Designing an antibody against a LysR-type helix-turn-helix protein

The target is a LysR-type helix-turn-helix protein from Saccharospirillaceae, and our sequence may be just one domain of it. The binder is an antibody Fv, the paired variable domains of a heavy and a light chain.

Target sequence: MIDLNLYRVFDAVYRERNLTLAGRRLGVSQPAVSNALGRLRSHYNDPLFIRRGREMRPTALAERIVPTVQQALMMLGETLEPGR

Starting design: VH: EVKLHQSGAELVNPGASVKISCKAPGYLSTNHPIEWVKQRPGHGLEWIGEIDPKNQKTNYNEKFKDKATFTADTSSNTAYMQLSSLTSDDSAVYYCAKYVARYWGQGTTVTVSS VL: DIELTQSPSSMYASLGERVTITCKASQDIEKSLNWFQQKPGKSPKTLIYHSRYLNDGVPSRFSGSGSGQDYSLIISSLEFEDMGIYYCLQTYDVPLTFGGGTKLELK

Co-folded model of the target and the binder:
């Protein structure tokens, strides 16, 4: 079973296009982000993000799953909102 | 197999310009740049540069910045490279590639007459 | 610019043999390395991207490994159609750069 917290890392990397900035968004170190991305890569057998200059660009597979991942994270977050 | 289609061979005079096209199929219309590569016998492979078709952002190898100009037509999934002020050193096979160089064109041979 | 040093520059191998080709980068390139094959008169064909991922339609006898500065392409059991020149390419930073090539010939 995949660790669902890895998807928080996926979303942060997607939004920031930078591993260090993704770490800052999540309150963790860049090595922790890199480790989590490595585990996701193993699950998908796809690099998901490839460095080009100073930016991490998503792969075609990463782009395809972004809407579902972001929707899932949003739905889980909604369980914390009273009366919503 | 081969995913990109390039325009055909060119025989041109010194000092002229040539424009090479590279068409990607619709399923490769991702935001990854199209790369341009030059190959000559004895000189290996050289990266000329790239163009991001989404925003038209270009990166040129410094060696080629005064030689090559990139454009792209997003509606047709086609990128173009223009080579100007041609000399015999520009005689080569030129390739396009896409998606972090996972898919290549068939090559376009440019021959500059002497 | 990031330099890639391929080894060997050429080699002979027998059918069924395990072949290893190496590529060393002048700096850490974070697995941003492709391997491609080129046969005489043909366009390049990418085999491996991002160090270890098999490109579409590439036989499973090809594999890649490596991290940091050191990368390898492995052909587990050489077949006749595997003759040609093999190149590494780094995609970590511009300008993109290529290894010098490894010419693979049958004994």
């Amino acid at each position: 079973m995949i660790d669902l917290n890895l998807y928080r890392v996926f979303d942060a990397v997607y939004r920031e296009r930078n591993l260090t900035l993704a770490g800052r968004r999540l309150g963790v170190s860049q090595p922790a982000v890199s480790n989590a991305l490595g585990r996701l890569r193993s699950h998908y057998n796809d690099p998901l993000f490839i460095r080009r200059g100073r930016e991490m660009r998503p792969t075609a597979l990463a782009e395809r799953i972004v809407p579902t991942v972001q929707q899932a994270l949003m739905m889980l977050g909604e369980t914390l909102e009273p009366g919503r | 197999e081969v995913k990109l289609h390039q325009s055909g061979a060119e025989l041109v005079n010194p000092g002229a310009s040539v424009k090479i096209s590279c068409k990607a199929p619709g399923y490769l219309s991702t935001n990854h740049p199209i790369e341009w590569v030059k190959q000559r016998p004895g000189h290996g492979l050289e990266w000329i540069g790239e163009i991001d078709p989404k925003n038209q952002k270009t990166n040129y190898n410094e060696k080629f910045k005064d030689k090559a100009t990139f454009t792209a037509d997003t509606s047709s999934n086609t990128a173009y490279m223009q080579l100007s002020s041609l000399t015999s050193d520009d005689s080569a096979v030129y390739y396009c590639a896409k998606y972090v160089a996972r898919y290549w064109g068939q090559g376009t041979t440019v021959t500059v007459s002497s | 610019d990031i330099e890639l040093t391929q080894s060997p520059s050429s080699m002979y191998a027998s059918l069924g043999e395990r072949v290893t080709i190496t590529c060393k980068a002048s700096q850490d390139i974070e697995k941003s390395l492709n391997w491609f094959q080129q046969k005489p008169g043909k366009s390049p064909k990418t085999l491996i991207y991002h160090s270890r991922y098999l490109n579409d339609g590439v036989p499973s006898r090809f594999s890649g490994s490596g991290s940091g500065q050191d990368y390898s392409l492995i052909i587990s059991s050489l077949e006749f159609e595997d003759m040609g020149i093999y190149y590494c390419l780094q995609t970590y930073d511009v300008p993109l750069t290529f290894g010098g090539g490894t010419k693979l010939e049958l004994k």

The site centres on an arginine-rich stretch of strands and loops, running from N45 to T59, with helical residues such as A60 and E63 alongside. Target residues carry no prefix, while antibody residues take H: or L: and are numbered sequentially along each chain. At the start, acidic antibody side chains pair with R51, R52 and R57, light-chain rings gather around P47, and H:Y99 lies against T59 and A60.

Every structure and outcome here is a computed prediction, however plausible, and none has been measured. We compare each variant with the working design, meaning the best one so far.

1. We begin with L:L96F, in CDR-L3. The modelled interaction gets much weaker. The leucine only grazes R52, and with phenylalanine the model cannot place the antibody reliably, so we have no new contacts to inspect. Perhaps the larger, rigid ring crowds the space where R52 meets its acidic partners. We keep the leucine.

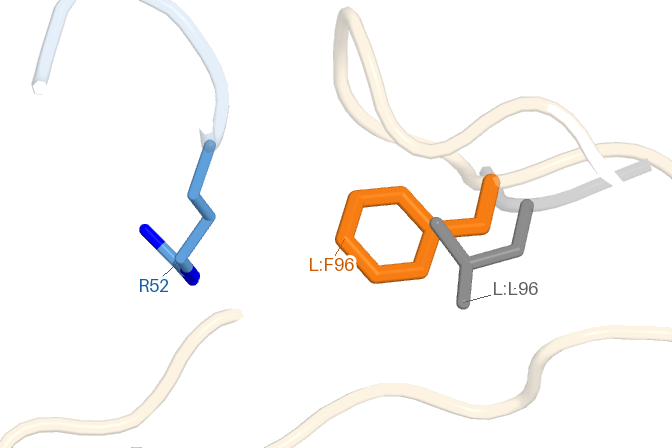
The change L:L96F beside R52, with the old side chain in gray, the new one in orange and the target in blue. The close-ups each come from a single predicted structure, whose polar contacts are dashed; the text goes by what most predictions agree on, which may be fewer bonds.

2. Next comes L:H50T, in CDR-L2, and by the model this variant is far less likely to bind. Histidine rests against P47 and I50, whereas the threonine variant yields no trustworthy complex. A short, branched side chain probably cannot cover these nonpolar residues as a flat ring does. Histidine stays.

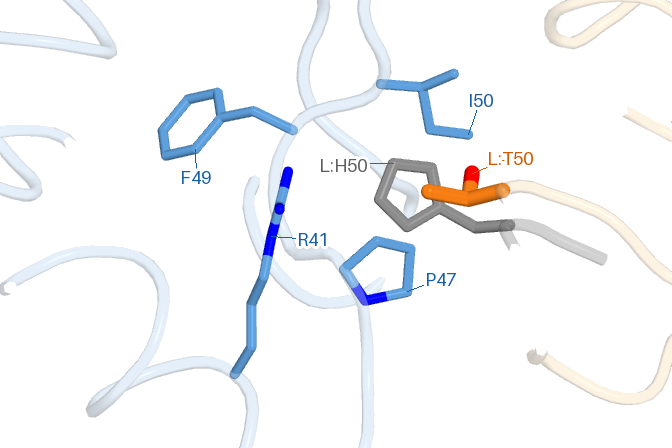
The change L:H50T, with target residues R41, P47, F49 and I50.

3. In CDR-H1 we try H:N31R, which is superior by the score. The backbone of the asparagine forms a hydrogen bond with R57, yet the arginine finds no lasting partner. The gains appear elsewhere: H:E50 adds a salt bridge to R57, L:Y49 hydrogen-bonds to D46, and H:Y99 trades its bond to the A60 backbone for one to E63. The benefit may therefore come from a resettling of the interface. This becomes the working design.

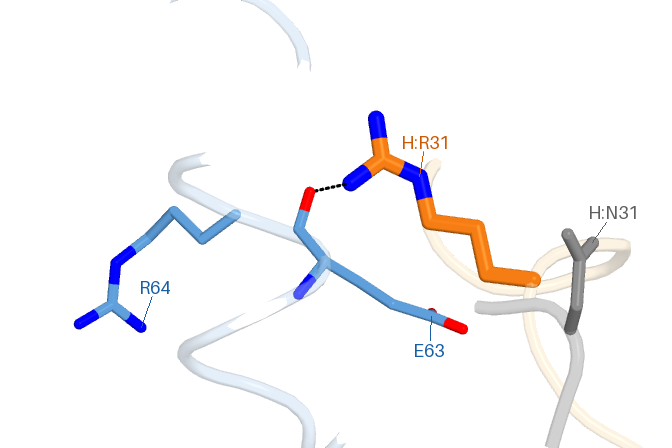
The change H:N31R near E63 and R64, with the old binder superimposed on the new pose.

4. One position along, H:H32E makes the modelled interaction weaker. Histidine now only brushes R57, P58 and E63, and glutamate brushes R57 and P58 without forming a salt bridge. H:S29 comes against E63 and H:R31 bonds to Y14, but H:R31 also nears the like-charged R17, and H:Y99 loses its bond to E63. An acid here seems to shift the loop without earning a partner, and we set it aside.

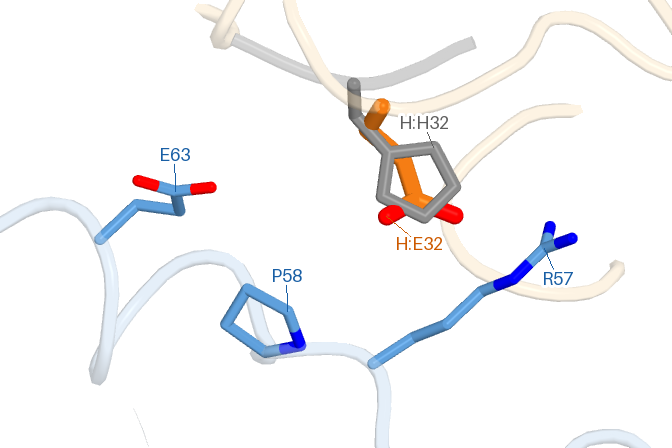
The change H:H32E, with target residues R57, P58 and E63.

5. Back in CDR-L2, L:Y53L proves far inferior by the score. Tyrosine spreads across N45, D46 and P47, and with leucine no dependable binding pose emerges. This target loop apparently needs more than a greasy side chain, perhaps the broad face of a ring. We retain the tyrosine.

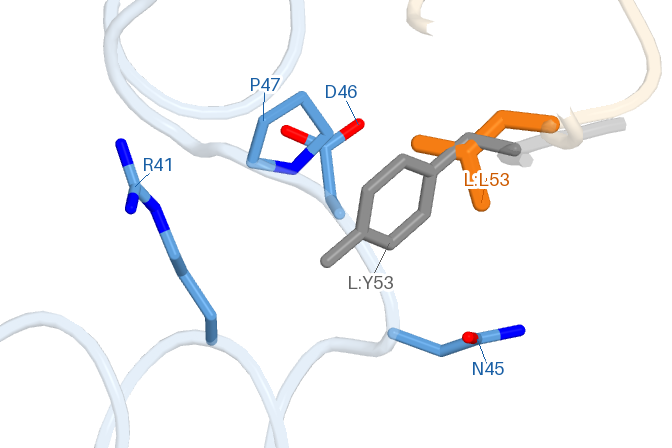
The change L:Y53L, with target residues R41, N45, D46 and P47.

6. This variant combines L:Y49L, in the framework, with L:D93S, in CDR-L3. It is less likely to bind, by the model. Leucine keeps contact with P47 and reaches I50, but has no hydroxyl for the bond to D46. Position L:93 skims G53 with either side chain. L:H50 and L:Y53 gain contact with R41, while the bonds from L:Y92 to G53 and H:Y99 to E63 disappear, and H:R31 approaches R17. Lost hydrogen bonds could explain the decline, though we cannot divide it between the changes. Neither is kept.

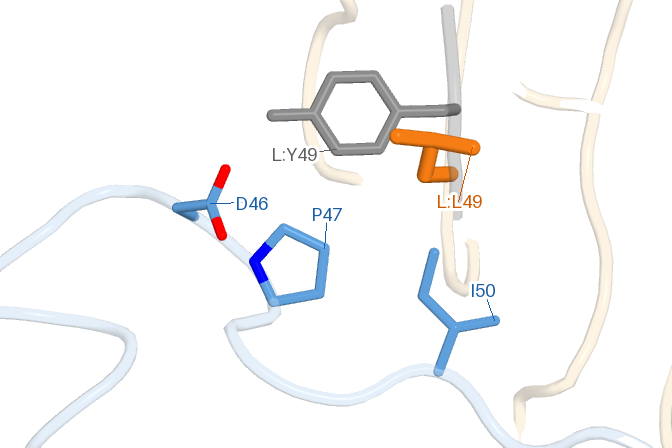
The change L:Y49L, with target residues D46, P47 and I50.

7. Now take H:Y99Q, in CDR-H3. Here the modelled interaction becomes far weaker. Tyrosine lies against T59, A60 and E63 and hydrogen-bonds to E63, while glutamine leaves the model without a convincing complex. Glutamine can also make hydrogen bonds, so the missing ingredient is probably the ring. The working design stands.

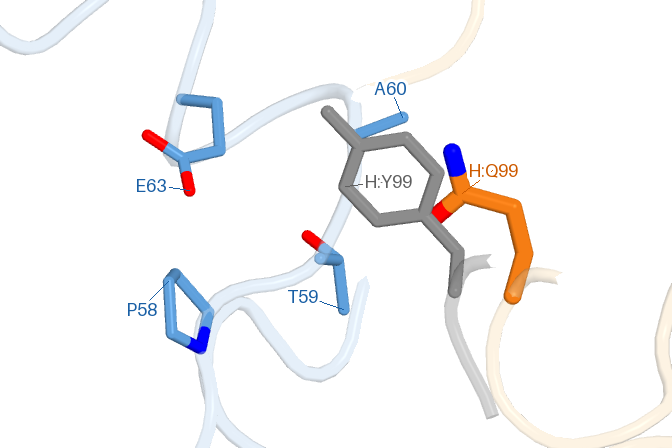
The change H:Y99Q, with target residues P58, T59, A60 and E63.

8. At the same position, H:Y99F gives an antibody that the model rates more likely to bind. Phenylalanine preserves the packing on T59, A60 and E63 while giving up the hydrogen bond. Together with the glutamine result, this points to the ring as the useful part. The hydroxyl may cost more to remove from water than its bond repays. We carry H:F99 forward.

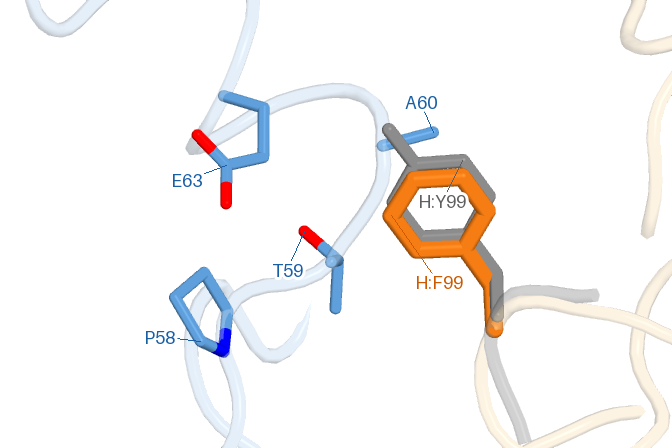
The change H:Y99F, with target residues P58, T59, A60 and E63.

9. We pair H:Y27F, in CDR-H1, with L:Y92T, in CDR-L3, and the result is inferior by the score. Neither ring at H:27 has a stable contact with the target. Threonine at L:92 keeps the backbone-to-backbone bond with G53 but loses the packing on R51. H:F99 also comes away from T59, A60 and E63, and H:R31 nears R17. Reduced packing is a plausible cause, though either change could contribute. We drop both.

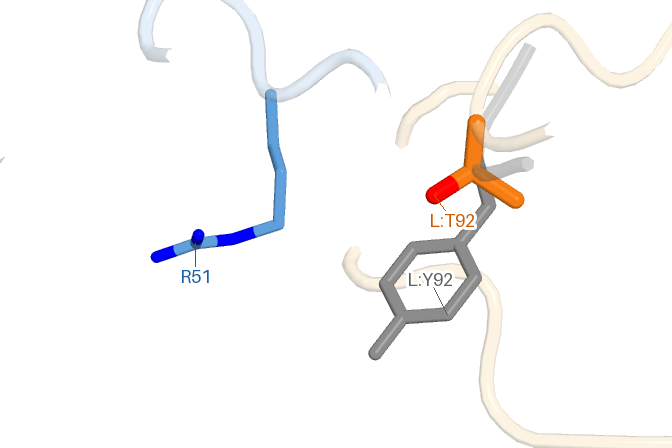
The change L:Y92T beside target residue R51.

10. Another pair joins H:H32S in CDR-H1 to L:V94E in CDR-L3. The modelled interaction gets stronger. Serine gives up the faint contacts of histidine with R57 and P58. Where valine merely grazes R52, glutamate forms a salt bridge with it. That charge pairing is the natural explanation, but it is not tested alone. Both changes enter the working design.

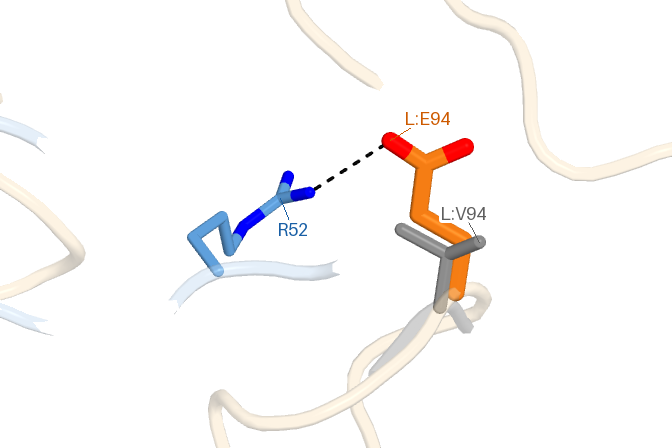
The change L:V94E beside target residue R52.

11. Within CDR-H3, we make H:F99Q and H:R102S together, and the model finds binding less likely. Glutamine holds on to A60 but lets go of T59 and E63, and serine loses the salt bridge that H:R102 has been making with D46. H:S29 gains contacts with E63, and H:R31 moves its packing from E63 to Y14, evidently without making up the difference. The result fits our earlier lesson about the ring, although the lost salt bridge may matter too. Both changes are discarded.

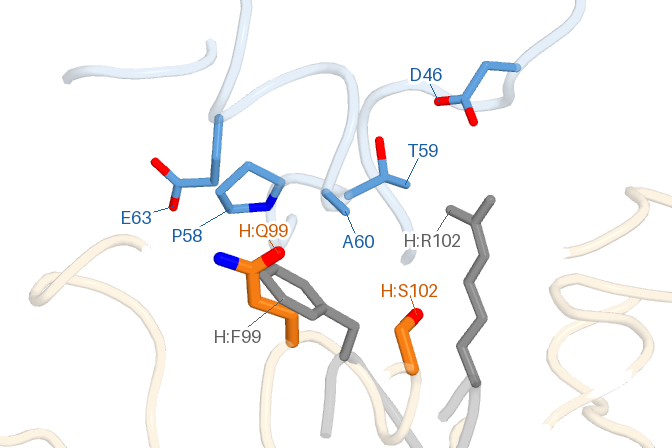
The changes H:F99Q and H:R102S, with target residues D46, P58, T59, A60 and E63.

12. With L:E30D, in CDR-L1, the modelled interaction is essentially unchanged. Both acids form a salt bridge with R51, whose long, flexible side chain can presumably accommodate the shorter aspartate. The working design keeps glutamate.

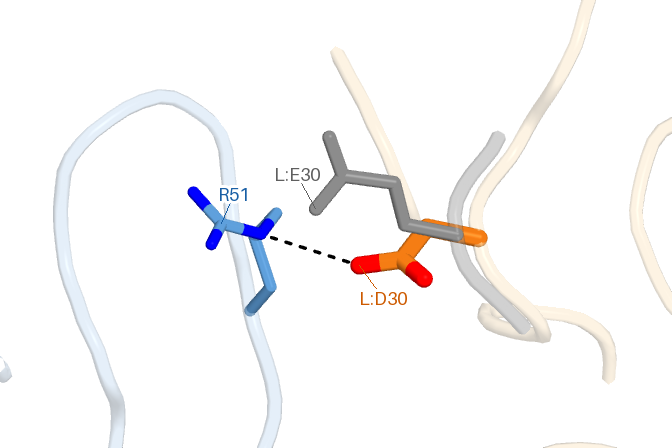
The change L:E30D beside target residue R51.

13. Nearby in the same loop, L:S32V comes out superior by the score. Serine hydrogen-bonds to the backbone of R51, whereas valine packs against I50, and the backbone of L:T91 gains a bond to R52. A small nonpolar side chain seems to suit the neighbouring isoleucine, and it may help seat CDR-L3 as well. We adopt the valine.

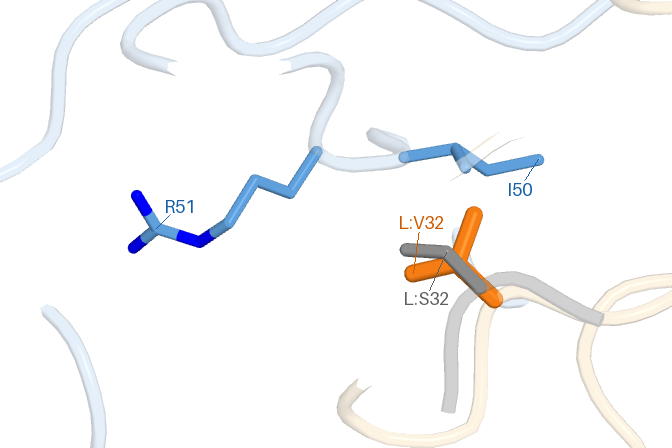
The change L:S32V, with target residues I50 and R51.

14. Returning to CDR-L3, L:Y92L leaves the antibody about as likely to bind, by the model. Leucine preserves both the packing on R51 and the backbone bond with G53. Since threonine lost that packing, reach may count for more here than aromatic character. The contact between L:V32 and I50 vanishes at no evident cost, which cautions us against crediting it with all of the previous gain. Tyrosine remains.

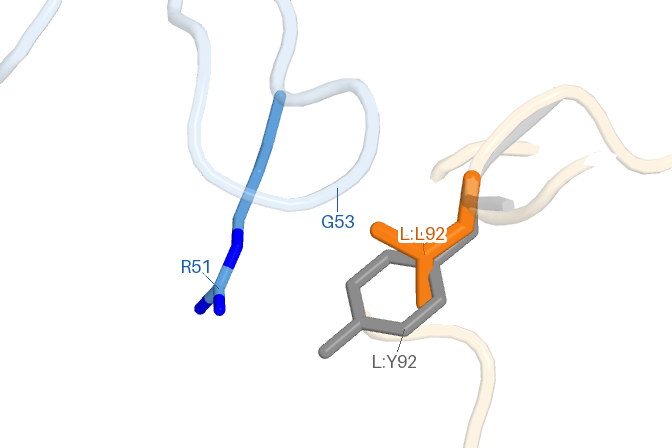
The change L:Y92L, with target residues R51 and G53.

15. In CDR-H2, H:N55S is level with the working design by the score. Neither side chain engages the target consistently. H:K54 is no longer close to the like-charged R17, but that brings no apparent benefit. We stay with asparagine.

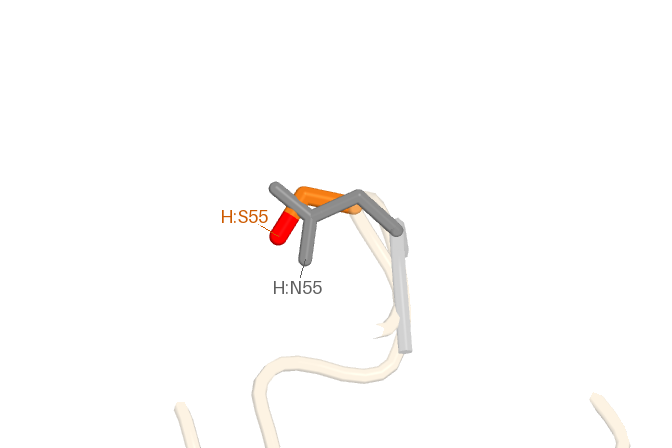
The change H:N55S, with no target residue near enough to be drawn.

16. We combine H:R31H, in CDR-H1, with L:R52N, in CDR-L2, and the modelled interaction weakens. In the working design, H:R31 now hydrogen-bonds to Y14 and both packs against E63 and forms a salt bridge with it. Histidine only brushes E63. At L:52, a glancing contact with N45 disappears. H:F99 also loses T59 and A60, while H:K54 moves clear of R17. Losing the reach and charge of H:R31 is the likelier cause, though the pair does not isolate it. Neither change is kept.

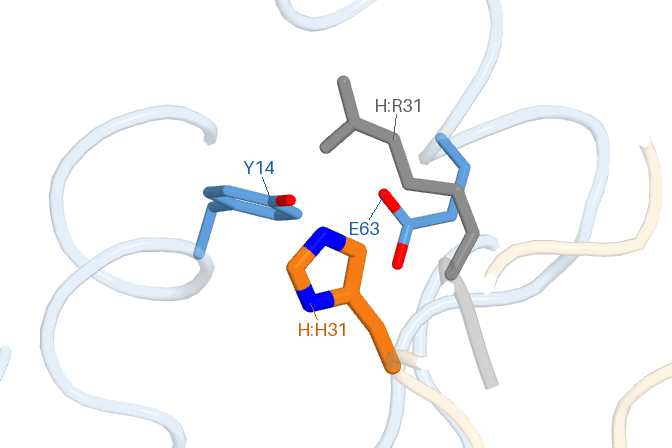
The change H:R31H, with target residues Y14 and E63.

The best design overall is variant 13, which carries H:N31R, H:H32S, H:Y99F, L:S32V and L:V94E. It is far superior to the start by the score, and the model is confident of its interface.

Final design: VH: EVKLHQSGAELVNPGASVKISCKAPGYLSTRSPIEWVKQRPGHGLEWIGEIDPKNQKTNYNEKFKDKATFTADTSSNTAYMQLSSLTSDDSAVYYCAKFVARYWGQGTTVTVSS VL: DIELTQSPSSMYASLGERVTITCKASQDIEKVLNWFQQKPGKSPKTLIYHSRYLNDGVPSRFSGSGSGQDYSLIISSLEFEDMGIYYCLQTYDEPLTFGGGTKLELK

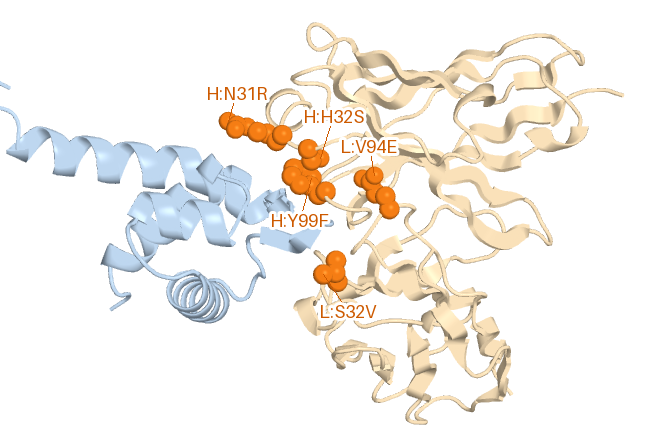
The whole final complex, with the target in pale blue, the binder in pale orange and the side chains that differ from the start as orange spheres.

So what does this target want? The predictions favor acids facing its arginines: H:E50 for R52 and R57, L:E94 for R52, and either glutamate or aspartate at L:30 for R51. They favor the reverse pairing at its acidic residues, with H:R31 reaching E63 and Y14, and H:R102 reaching D46, although removing these arginines is tested only alongside other changes.

For packing, the predictions favor rings at L:H50 and L:Y53, and probably L:Y49, over the surface from N45 to I50, and phenylalanine at H:99 against T59, A60 and E63. Valine suits L:32, beside I50. At L:92, tyrosine or leucine can lie along R51 while the backbone bonds to G53.

They argue against replacing those rings with smaller or non-aromatic side chains, against enlarging L:L96 to phenylalanine beside R52, and against an acid at H:32, where it finds no charged partner.